# A Talk on One Nanobody and an Exposed Tryptophan

Picture a tryptophan sitting in a surface loop, with prolines and arginines just before it and acidic residues just after. That broad, greasy ring is the most distinctive feature of the site we look at today. The target is a response regulator transcription factor from Actinomycetes, one of the bacterial proteins that adjust gene expression in response to signals. The binder is a nanobody.

Everything here, structures and outcomes alike, is computed by prediction at the binding interface; nothing is measured.

Target sequence: MGAAREVLLAEPGLDREACAAVVAGAGLPRPPRAWPCELTDREVDVLRLAARGLTNRAIAGALGVAERTVGHHLAHVYDKTGRRTRAGAAVFAMEHGLLPG

Starting nanobody: QVQLVESGGGSVQAGGSLRLSCAASGTIFNYNPMGWFRQAPGKEREGVAALSYMGGTAYYADSVKGRFTVSLDNAKNTVYLQMNSLKPEDTALYYCAARLLVTGNLLDEGYYDYWGQGTQVTVSA

In silico complex, binder last:
């Protein structure tokens, strides 16, 4: 089995999933607009709504996009986070503080 | 649960200044945009100023550009609205709000999930 890591920013001192280790430098502040795992703003919106239990159809309505576009965003979220299910993506969102409360 | 608490309202003469504060019970402003909204008597609530997540880009209604400044103090988990050159037309109940969605029009109240109770600003002629 290869030892390839996902794309990471070198962030010593982080002890969570590989993606979480990407975000912080050795004692440096977090970058101003960095989402974990290189998620885009739209992918974060889709992830957050999915984590709250919205269907792809409801997400599409909320964002003003086609339902298939939501499906493409979710596929990218799964690829980038290494999660394979909505439940896994929701856990990812909680673990990275992406869901308030 | 997220709680937002506004403070800093009061009465001031036209031309004066006030600074509103919005304290959060968590780190909501790191990953969630916020907006300042106001409602004058008999008017619909309107967006005044907004700040993208992590204190990124600021947005302002045309009526307040150049007079109001929104900013974030990460250490205190507090957002400020500095209001200078106040006019009687600025008299309103001012609300702090935060939203889950990071894309879209940040001055549109329809997508805000978390709201404070409001703080009154009164500007006399």
């Amino acid at each position: 089995m290869g030892a390839a890591r996902e794309v990471l920013l070198a962030e010593p001192g982080l002890d969570r999933e590989a993606c979480a280790a990407v975000v912080a430098g050795a004692g440096l502040p977090r970058p101003p607009r960095a989402w974990p795992c290189e998620l885009t703003d739209r992918e974060v919106d889709v992830l957050r709504l999915a984590a709250r239990g919205l269907t792809n159809r409801a997400i599409a309505g909320a964002l003003g996009v086609a339902e298939r576009t939501v499906g493409h965003h979710l596929a990218h979220v799964y690829d980038k986070t290494g999660r394979r299910t909505r439940a896994g993506a929701a856990v990812f969102a909680m673990e990275h503080g992406l869901l308030p409360g | 649960q997220v709680q937002l608490v506004e403070s800093g309202g009061g009465s001031v003469q036209a031309g004066g200044s006030l600074r509103l504060s919005c304290a959060a019970s968590g780190t909501i402003f790191n990953y969630n945009p916020m907006g300042w909204f106001r409602q004058a008597p008999g008017k619909e609530r309107e967006g005044v100023a907004a700040l993208s997540y992590m204190g990124g880009t600021a947005y302002y209604a045309d009526s307040v550009k150049g007079r109001f400044t929104v900013s974030l103090d990460n250490a205190k988990n507090t957002v400020y609205l500095q209001m200078n050159s106040l006019k009687p037309e600025d008299t309103a109940l001012y609300y702090c709000a935060a939203r889950l969605l990071v894309t879209g029009n940040l001055l549109d109240e329809g997508y805000y999930d978390y709201w404070g109770q409001g703080t009154q600003v009164t500007v006399s002629a």

Both chains are numbered sequentially, so the nanobody numbers follow no antibody scheme. The tryptophan is target Trp35. Nearby helices offer Asp41, Arg42, Asp45, Arg48, Leu49 and Arg52, and the C-terminal end adds Gly97, Leu98 and Pro100. The starting nanobody meets this surface with all three of its CDR loops. It is our first "best design so far", and each design changes the best one standing at that moment.

## Tyr53→Val, Val102→Thr, Tyr114→Arg

In the binder, CDR2 Tyr53 packs on target Trp35 and Asp41 and hydrogen-bonds to both. CDR3 Val102 packs on the same pair, while its backbone bonds to Asp45. Tyr114, also CDR3, packs on Pro100 and hydrogen-bonds to Arg52.

Binding is predicted to deteriorate sharply versus the best design so far, so the start stands. The model finds no reliable placement for this variant, so there are no new contacts to read. One plausible factor is that arginine at 114 brings positive charge towards Arg52, but the three changes can't be separated.

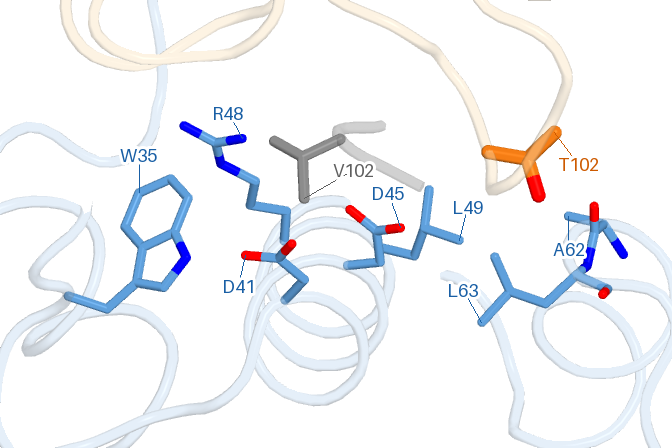
Val102→Thr, with the variant laid onto the earlier design's pose: old side chain gray, new one orange, and target residues, including Trp35, Asp41 and Asp45, blue. Each close-up shows one of several predicted models, with close polar atoms joined by dashes; the text goes by what most predictions agree on, which may be fewer bonds.

## Tyr111→Leu, Tyr114→Phe

Both changes are in CDR3. Tyr111 only grazes target Ala62; Tyr114 has the Pro100 packing and Arg52 hydrogen bond we just met.

The predicted effect of this pair on binding, judged against the best design so far, is neutral, and the start is kept. Leu111 makes no lasting contact. Phe114 still packs on Pro100 but loses the bond to Arg52, as it must without a hydroxyl. The retained aromatic ring may be what keeps this change tolerable.

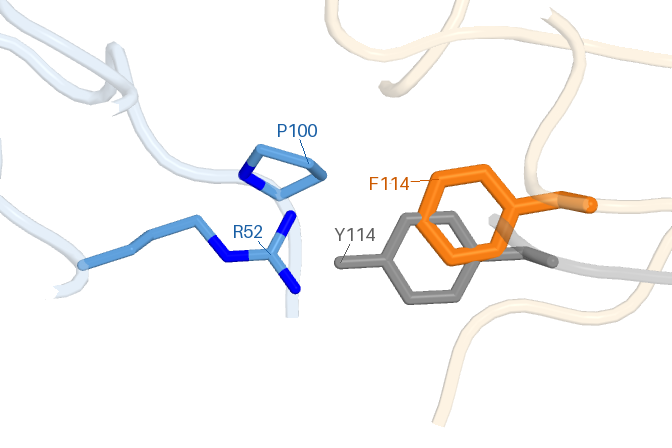
Tyr114→Phe beside target Arg52 and Pro100.

## Tyr53→Phe, Leu101→Ser

Tyr53 is the CDR2 residue on Trp35 and Asp41. Leu101, in CDR3, packs on target Asp45, Leu49 and Leu63.

Predicted affinity for the Tyr53→Phe, Leu101→Ser variant goes down by a wide margin, and the start remains the best design so far. Again the model can't settle on a pose. Serine is small and polar, so it probably fills the space by Leu49 and Leu63 poorly, though phenylalanine's missing hydroxyl may matter too.

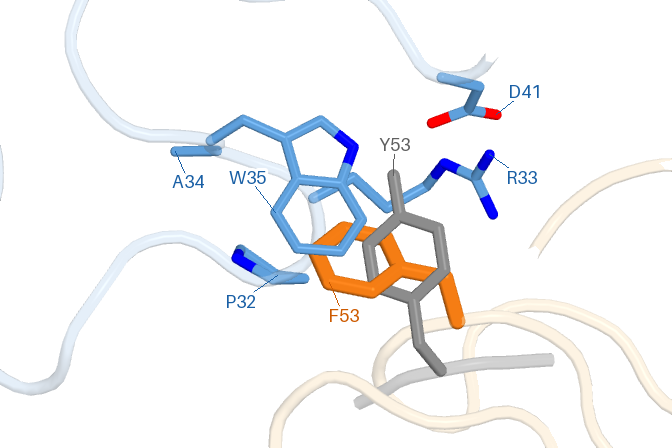
Tyr53→Phe, with the variant laid onto the earlier design's pose, near target Trp35, Asp41 and Arg33.

## Tyr31→Thr, Tyr53→Phe, Leu101→Glu

CDR1 Tyr31 packs on target Trp35, Gly97 and Leu98, hydrogen-bonds to Arg30, and bonds through its backbone to Arg48. Tyr53 and Leu101 are in the roles already described.

When you put these three changes into the binder, predicted affinity for the target falls a long way. The start stays in place. The pose is too uncertain to assign contacts. Glutamate at 101 would put negative charge near Asp45, a likely source of repulsion, but its share of the loss is unknown.

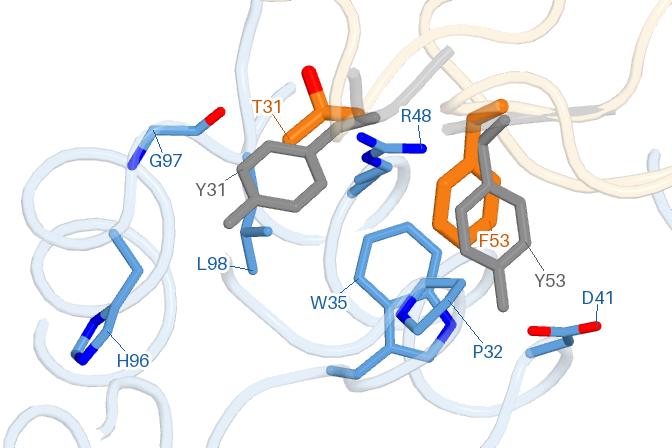
Tyr31→Thr and Tyr53→Phe, with the variant laid onto the earlier design's pose, near target Trp35, Asp41, Arg48 and Leu98.

## Leu100→Trp, Asp108→Tyr

Both sit in CDR3. Leu100 packs on target Arg48, Arg52 and Pro100, with a backbone hydrogen bond to Arg48. Asp108 has no steady contact.

Binding is predicted to deteriorate versus the best design so far, and the start is retained. Trp100 keeps the backbone bond and packs on Arg48, Leu99 and Pro100, but leaves Arg52. Tyr108 touches nothing steadily. Binder residues Val2 and Ile28 lose Pro100, and Tyr114 loses its bond to Arg52. Tryptophan's bulk may crowd these neighbours.

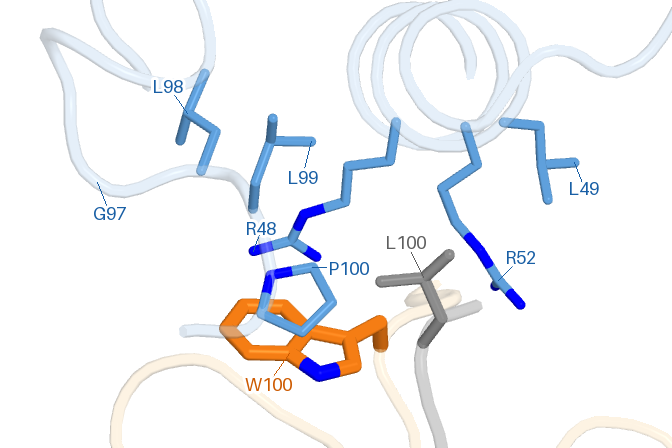
Leu100→Trp near target Arg48, Arg52, Leu99 and Pro100.

## Asn30→Tyr, Met54→Asn

CDR1 Asn30 has no steady target contact. CDR2 Met54 packs on target Pro32.

The predicted effect of this pair on binding, judged against the best design so far, is an improvement, and both changes are carried forward. Tyr30 now packs on Pro31, while Asn54 merely brushes Pro31 and Pro32. Elsewhere, Thr103 gains packing on Arg42 and Tyr111 on Ala62. An aromatic ring against proline is a plausible source of the gain, though the pair was never split.

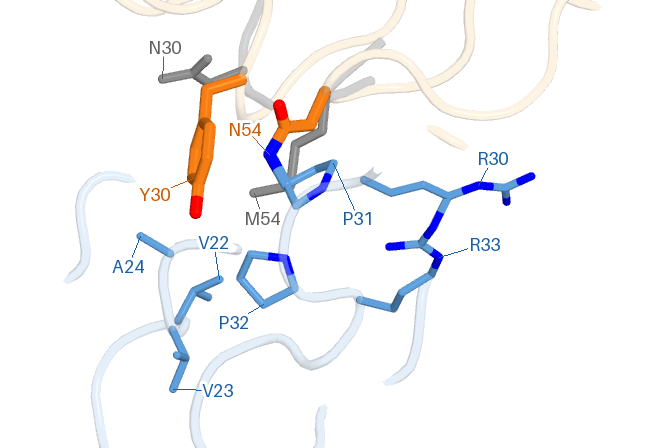
Asn30→Tyr and Met54→Asn near target Pro31, Pro32 and Arg33.

## Tyr53→Trp, Val102→Tyr

In the new best design, Tyr53 still packs on Trp35 and Asp41 but hydrogen-bonds only to Asp41. Val102 keeps its packing on those two residues and its backbone bond to Asp45.

Predicted affinity for the Tyr53→Trp, Val102→Tyr variant goes down by a large amount, so neither change is kept. No dependable pose emerges. Two larger side chains arrive at once around Trp35, and crowding is a reasonable suspicion, but the model doesn't show which is at fault.

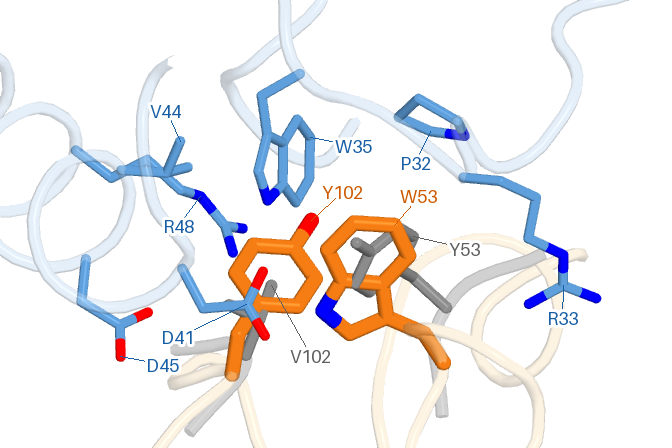
Tyr53→Trp and Val102→Tyr near target Trp35, Asp41 and Asp45.

## Tyr53→Trp, Leu101→Ile

Here is tryptophan at 53 again, with a different partner. Tyr53 covers Trp35 and Asp41; Leu101 packs on Asp45, Leu49 and Leu63.

When you put this pair into the binder, predicted affinity for the target rises, and both changes are carried forward. Trp53 packs on Arg33, Ala34 and Trp35, with a backbone hydrogen bond to Arg33, and gives up Asp41. Ile101 keeps all three of leucine's contacts. Nearby, Tyr31 gains Leu98, Ser52 bonds to Arg33, and Asn54 packs on Arg33. Tryptophan's broader surface probably helps, but isoleucine's share is unresolved.

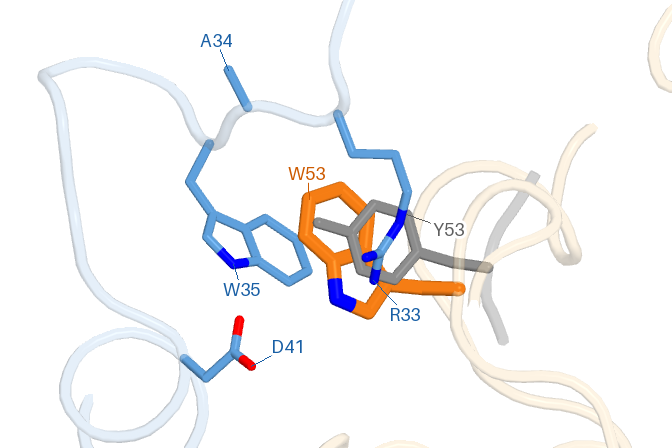
Tyr53→Trp near target Arg33, Ala34, Trp35 and Asp41.

## Leu100→Ile, Tyr111→Lys, Asp113→Glu

All three are in CDR3. Leu100 packs on Arg48, Arg52 and Pro100 and has its backbone bond to Arg48. Tyr111 packs on Ala62 and hydrogen-bonds to that residue's backbone. Asp113 makes no steady contact in this version.

Binding is predicted to improve over the best design so far, and all three changes are carried forward. Ile100 keeps the backbone bond and its packing on Arg52 and Pro100. Lys111 hardly reaches Ala62, and Ser52 loses its bond to Arg33. Glu113, however, forms a salt bridge with Arg52. Its longer acidic side chain may make that pairing easier, though the changes were not tested apart.

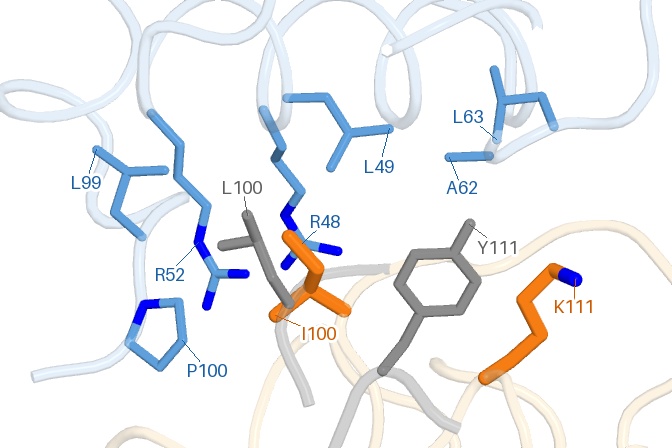
Leu100→Ile and Tyr111→Lys near target Arg48, Arg52, Ala62 and Pro100.

## Tyr31→Arg, Thr103→His

Tyr31 packs on Trp35, Gly97 and Leu98, with its backbone bonded to Arg48. CDR3 Thr103 packs on Asp41, Arg42 and Asp45, hydrogen-bonds to Arg42 and Asp45, and adds a backbone bond to Asp45.

The predicted effect of this pair on binding, judged against the best design so far, is a reduction, and neither change is kept. Arg31 holds Trp35, Leu98 and the Arg48 bond, and gains a bond to the backbone of His96. His103 keeps only Arg42 packing and the backbone bond, and Ile101 loses Leu49. Losing threonine's compact, polar fit is one likely cost.

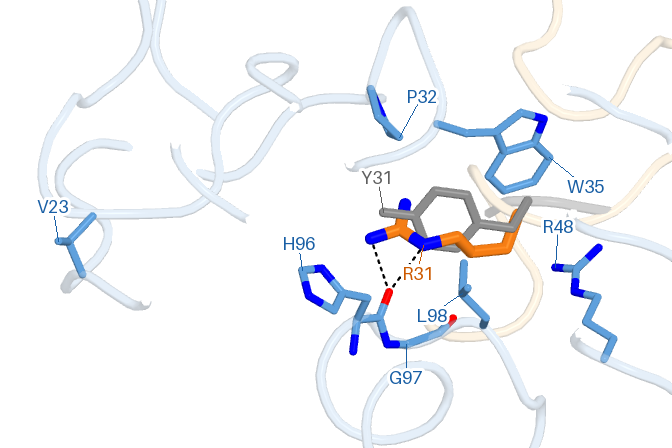
Tyr31→Arg near target Trp35, Arg48, His96 and Leu98.

## Ile28→Tyr, Glu113→Val

CDR1 Ile28 packs on Pro100; CDR3 Glu113 holds the salt bridge with Arg52.

Predicted affinity for the Ile28→Tyr, Glu113→Val variant goes down, and the best design so far is unchanged. Tyr28 packs on Ala26 instead of Pro100, and Val113 has no steady contact. There are gains: Tyr30 packs on Gly25, Ser52 bonds to Arg33, and Asn54 bonds to the backbone of Pro31. They don't appear to compensate. Valine carries no charge to pair with Arg52, a probable part of the loss.

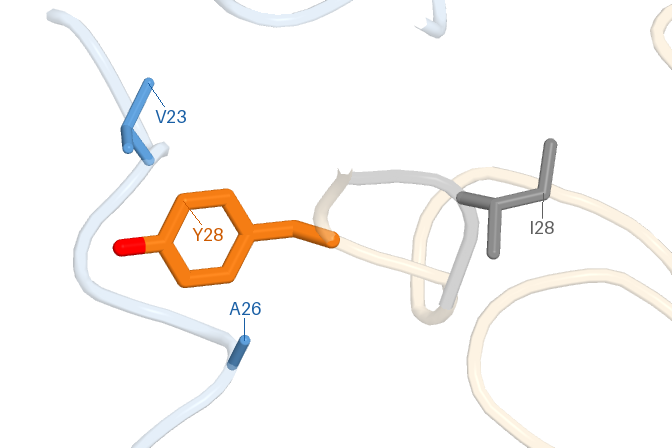
Ile28→Tyr near target Val23 and Ala26, with the old binder laid onto the new pose.

## Trp53→Tyr, Ile101→Leu

This design restores two earlier residues. Trp53 packs on Arg33, Ala34 and Trp35 and now hydrogen-bonds to Asp41; Ile101 packs on Asp45, Leu49 and Leu63.

When you put this pair into the binder, predicted affinity for the target falls, so tryptophan and isoleucine stay. Tyr53 packs on Trp35 and Asp41, bonds to both, and bonds to the backbone of Arg33. Leu101 matches isoleucine's contacts. Tyrosine thus shows more hydrogen bonds in a weaker-ranked design; the loss of tryptophan's wider packing surface may outweigh them.

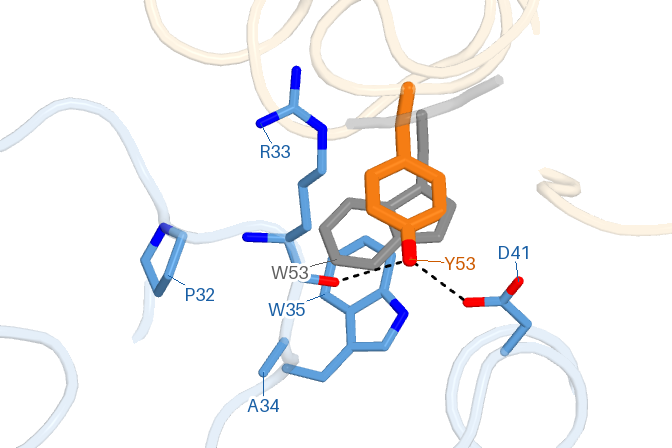
Trp53→Tyr near target Arg33, Ala34, Trp35 and Asp41.

## Trp53→Gln, Ile101→Phe, Tyr114→Gln

Trp53 and Ile101 play the roles just described, and Tyr114 packs on Pro100 and hydrogen-bonds to Arg52.

Binding is predicted to deteriorate severely versus the best design so far, which stands. Gln53 packs only on Trp35. Phe101 shifts to Leu49, Ala62 and Leu63, leaving Asp45. Gln114 has no steady contact. Glutamine has no aromatic ring, a likely handicap at both 53 and 114, but the phenylalanine's effect can't be isolated.

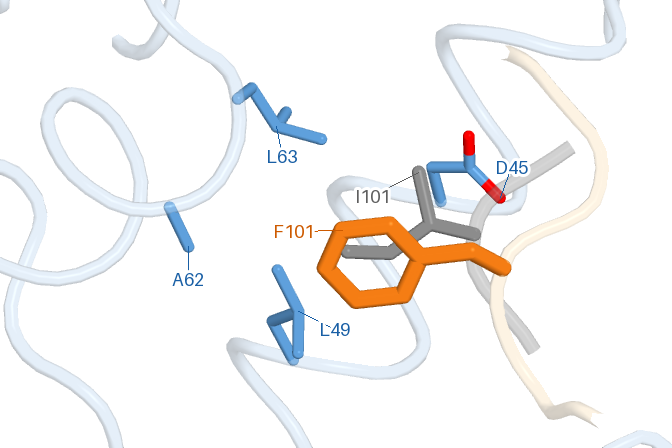
Ile101→Phe near target Asp45, Leu49, Ala62 and Leu63.

## Tyr30→Lys, Glu113→Lys, Tyr114→His

Tyr30 now packs on Pro29 and Arg30. Glu113 pairs with Arg52, and Tyr114 serves Arg52 and Pro100.

The predicted effect of these three changes on binding, judged against the best design so far, is a large reduction, and none is kept. All three new residues lack steady target contact, and Ile101 loses Leu49. Lysine at 113 replaces an attraction to Arg52 with like charge, a probable contributor.

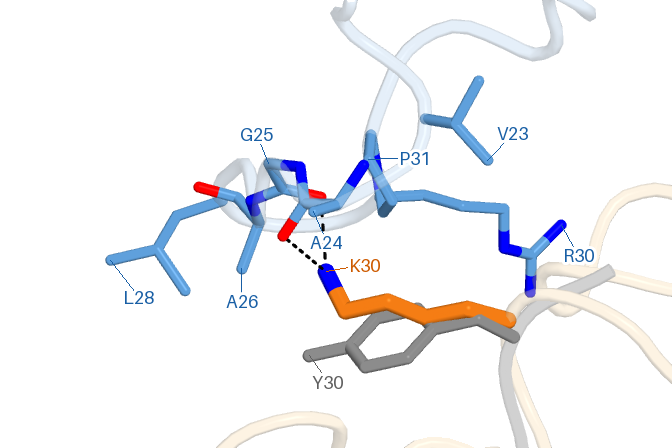
Tyr30→Lys near target Ala24, Gly25, Arg30 and Pro31.

## Tyr31→Trp, Trp53→Asp

Tyr31 covers Trp35, Gly97 and Leu98; Trp53 covers Arg33, Ala34 and Trp35 and bonds to Asp41.

Predicted affinity for the Tyr31→Trp, Trp53→Asp variant goes down steeply, and the best design so far holds its place. Trp31 packs on Arg33 and Trp35, keeps the backbone bond to Arg48, and bonds to the backbone of Gly97. Asp53 gains a salt bridge with Arg33 but no longer touches Trp35. That charge pair probably can't replace the lost aromatic surface.

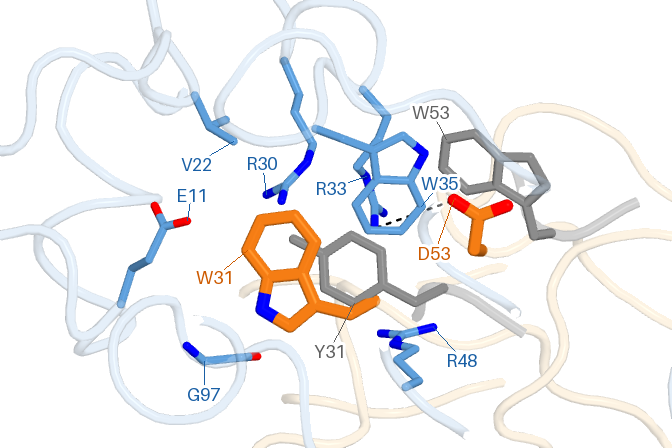
Tyr31→Trp and Trp53→Asp near target Arg33, Trp35, Arg48 and Gly97.

## Tyr30→Ser, Thr103→Ala, Glu113→Ile

Tyr30 packs on Pro29 and Arg30, Thr103 engages Asp41, Arg42 and Asp45, and Glu113 pairs with Arg52.

When you put these three changes into the binder, predicted affinity for the target falls heavily, and none is kept. Ser30 only skims Pro31, Ala103 retains just the backbone bond to Asp45, and Ile113 makes no steady contact. Tyr31 loses Leu98, Ile101 loses Leu49, and Tyr114 loses its bond to Arg52. Removing side chains that pack or carry charge likely thins the interface, with no single culprit identified.

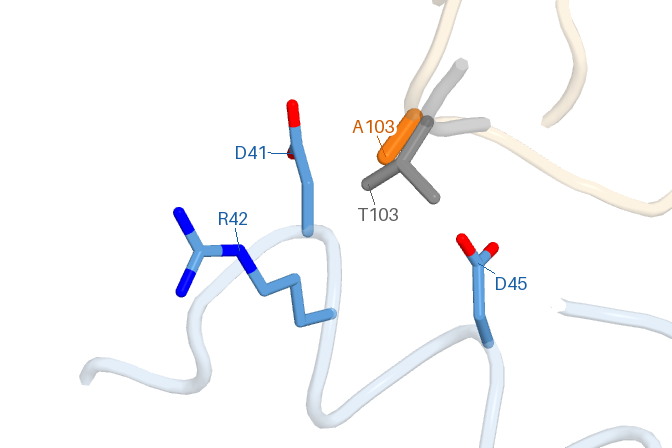
Thr103→Ala near target Asp41, Arg42 and Asp45.

## The Design That Stands

The overall best is the design that gained Leu100→Ile, Tyr111→Lys and Asp113→Glu, on top of Asn30→Tyr, Met54→Asn, Tyr53→Trp and Leu101→Ile. It is predicted to bind far better than the start.

Final nanobody: QVQLVESGGGSVQAGGSLRLSCAASGTIFYYNPMGWFRQAPGKEREGVAALSWNGGTAYYADSVKGRFTVSLDNAKNTVYLQMNSLKPEDTALYYCAARIIVTGNLLDEGKYEYWGQGTQVTVSA

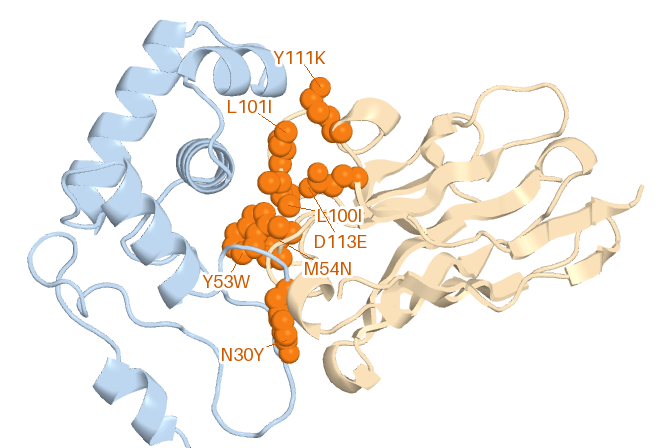
The whole final complex, with the target pale blue, the binder pale orange, and side chains that differ from the start shown as orange spheres.

## What This Target Wants from a Binder

The predictions favor an aromatic clasp around target Trp35. Binder position 53 does best as tryptophan, with tyrosine usable; glutamine and aspartate appear only in much weaker designs. Keep Tyr31 on the other side, since threonine, arginine and tryptophan all came with losses. Tyr30 suits the proline-rich loop better than lysine or serine seem to.

In CDR3, favor a medium-sized greasy residue at 101, isoleucine or leucine, and be wary of serine, glutamate and phenylalanine. Keep Val102 and Thr103 between the tryptophan and the acidic helix. At 100, leucine or isoleucine looks safer than tryptophan.

Near Arg52, glutamate at 113 is favored, and lysine, valine and isoleucine are best avoided. Position 114 wants an aromatic ring on Pro100: tyrosine, or perhaps phenylalanine, rather than arginine, glutamine or histidine. Ile28 also suits Pro100. Position 111 seems forgiving.

Most of these changes travelled in company, so treat each preference as a lead to test alone.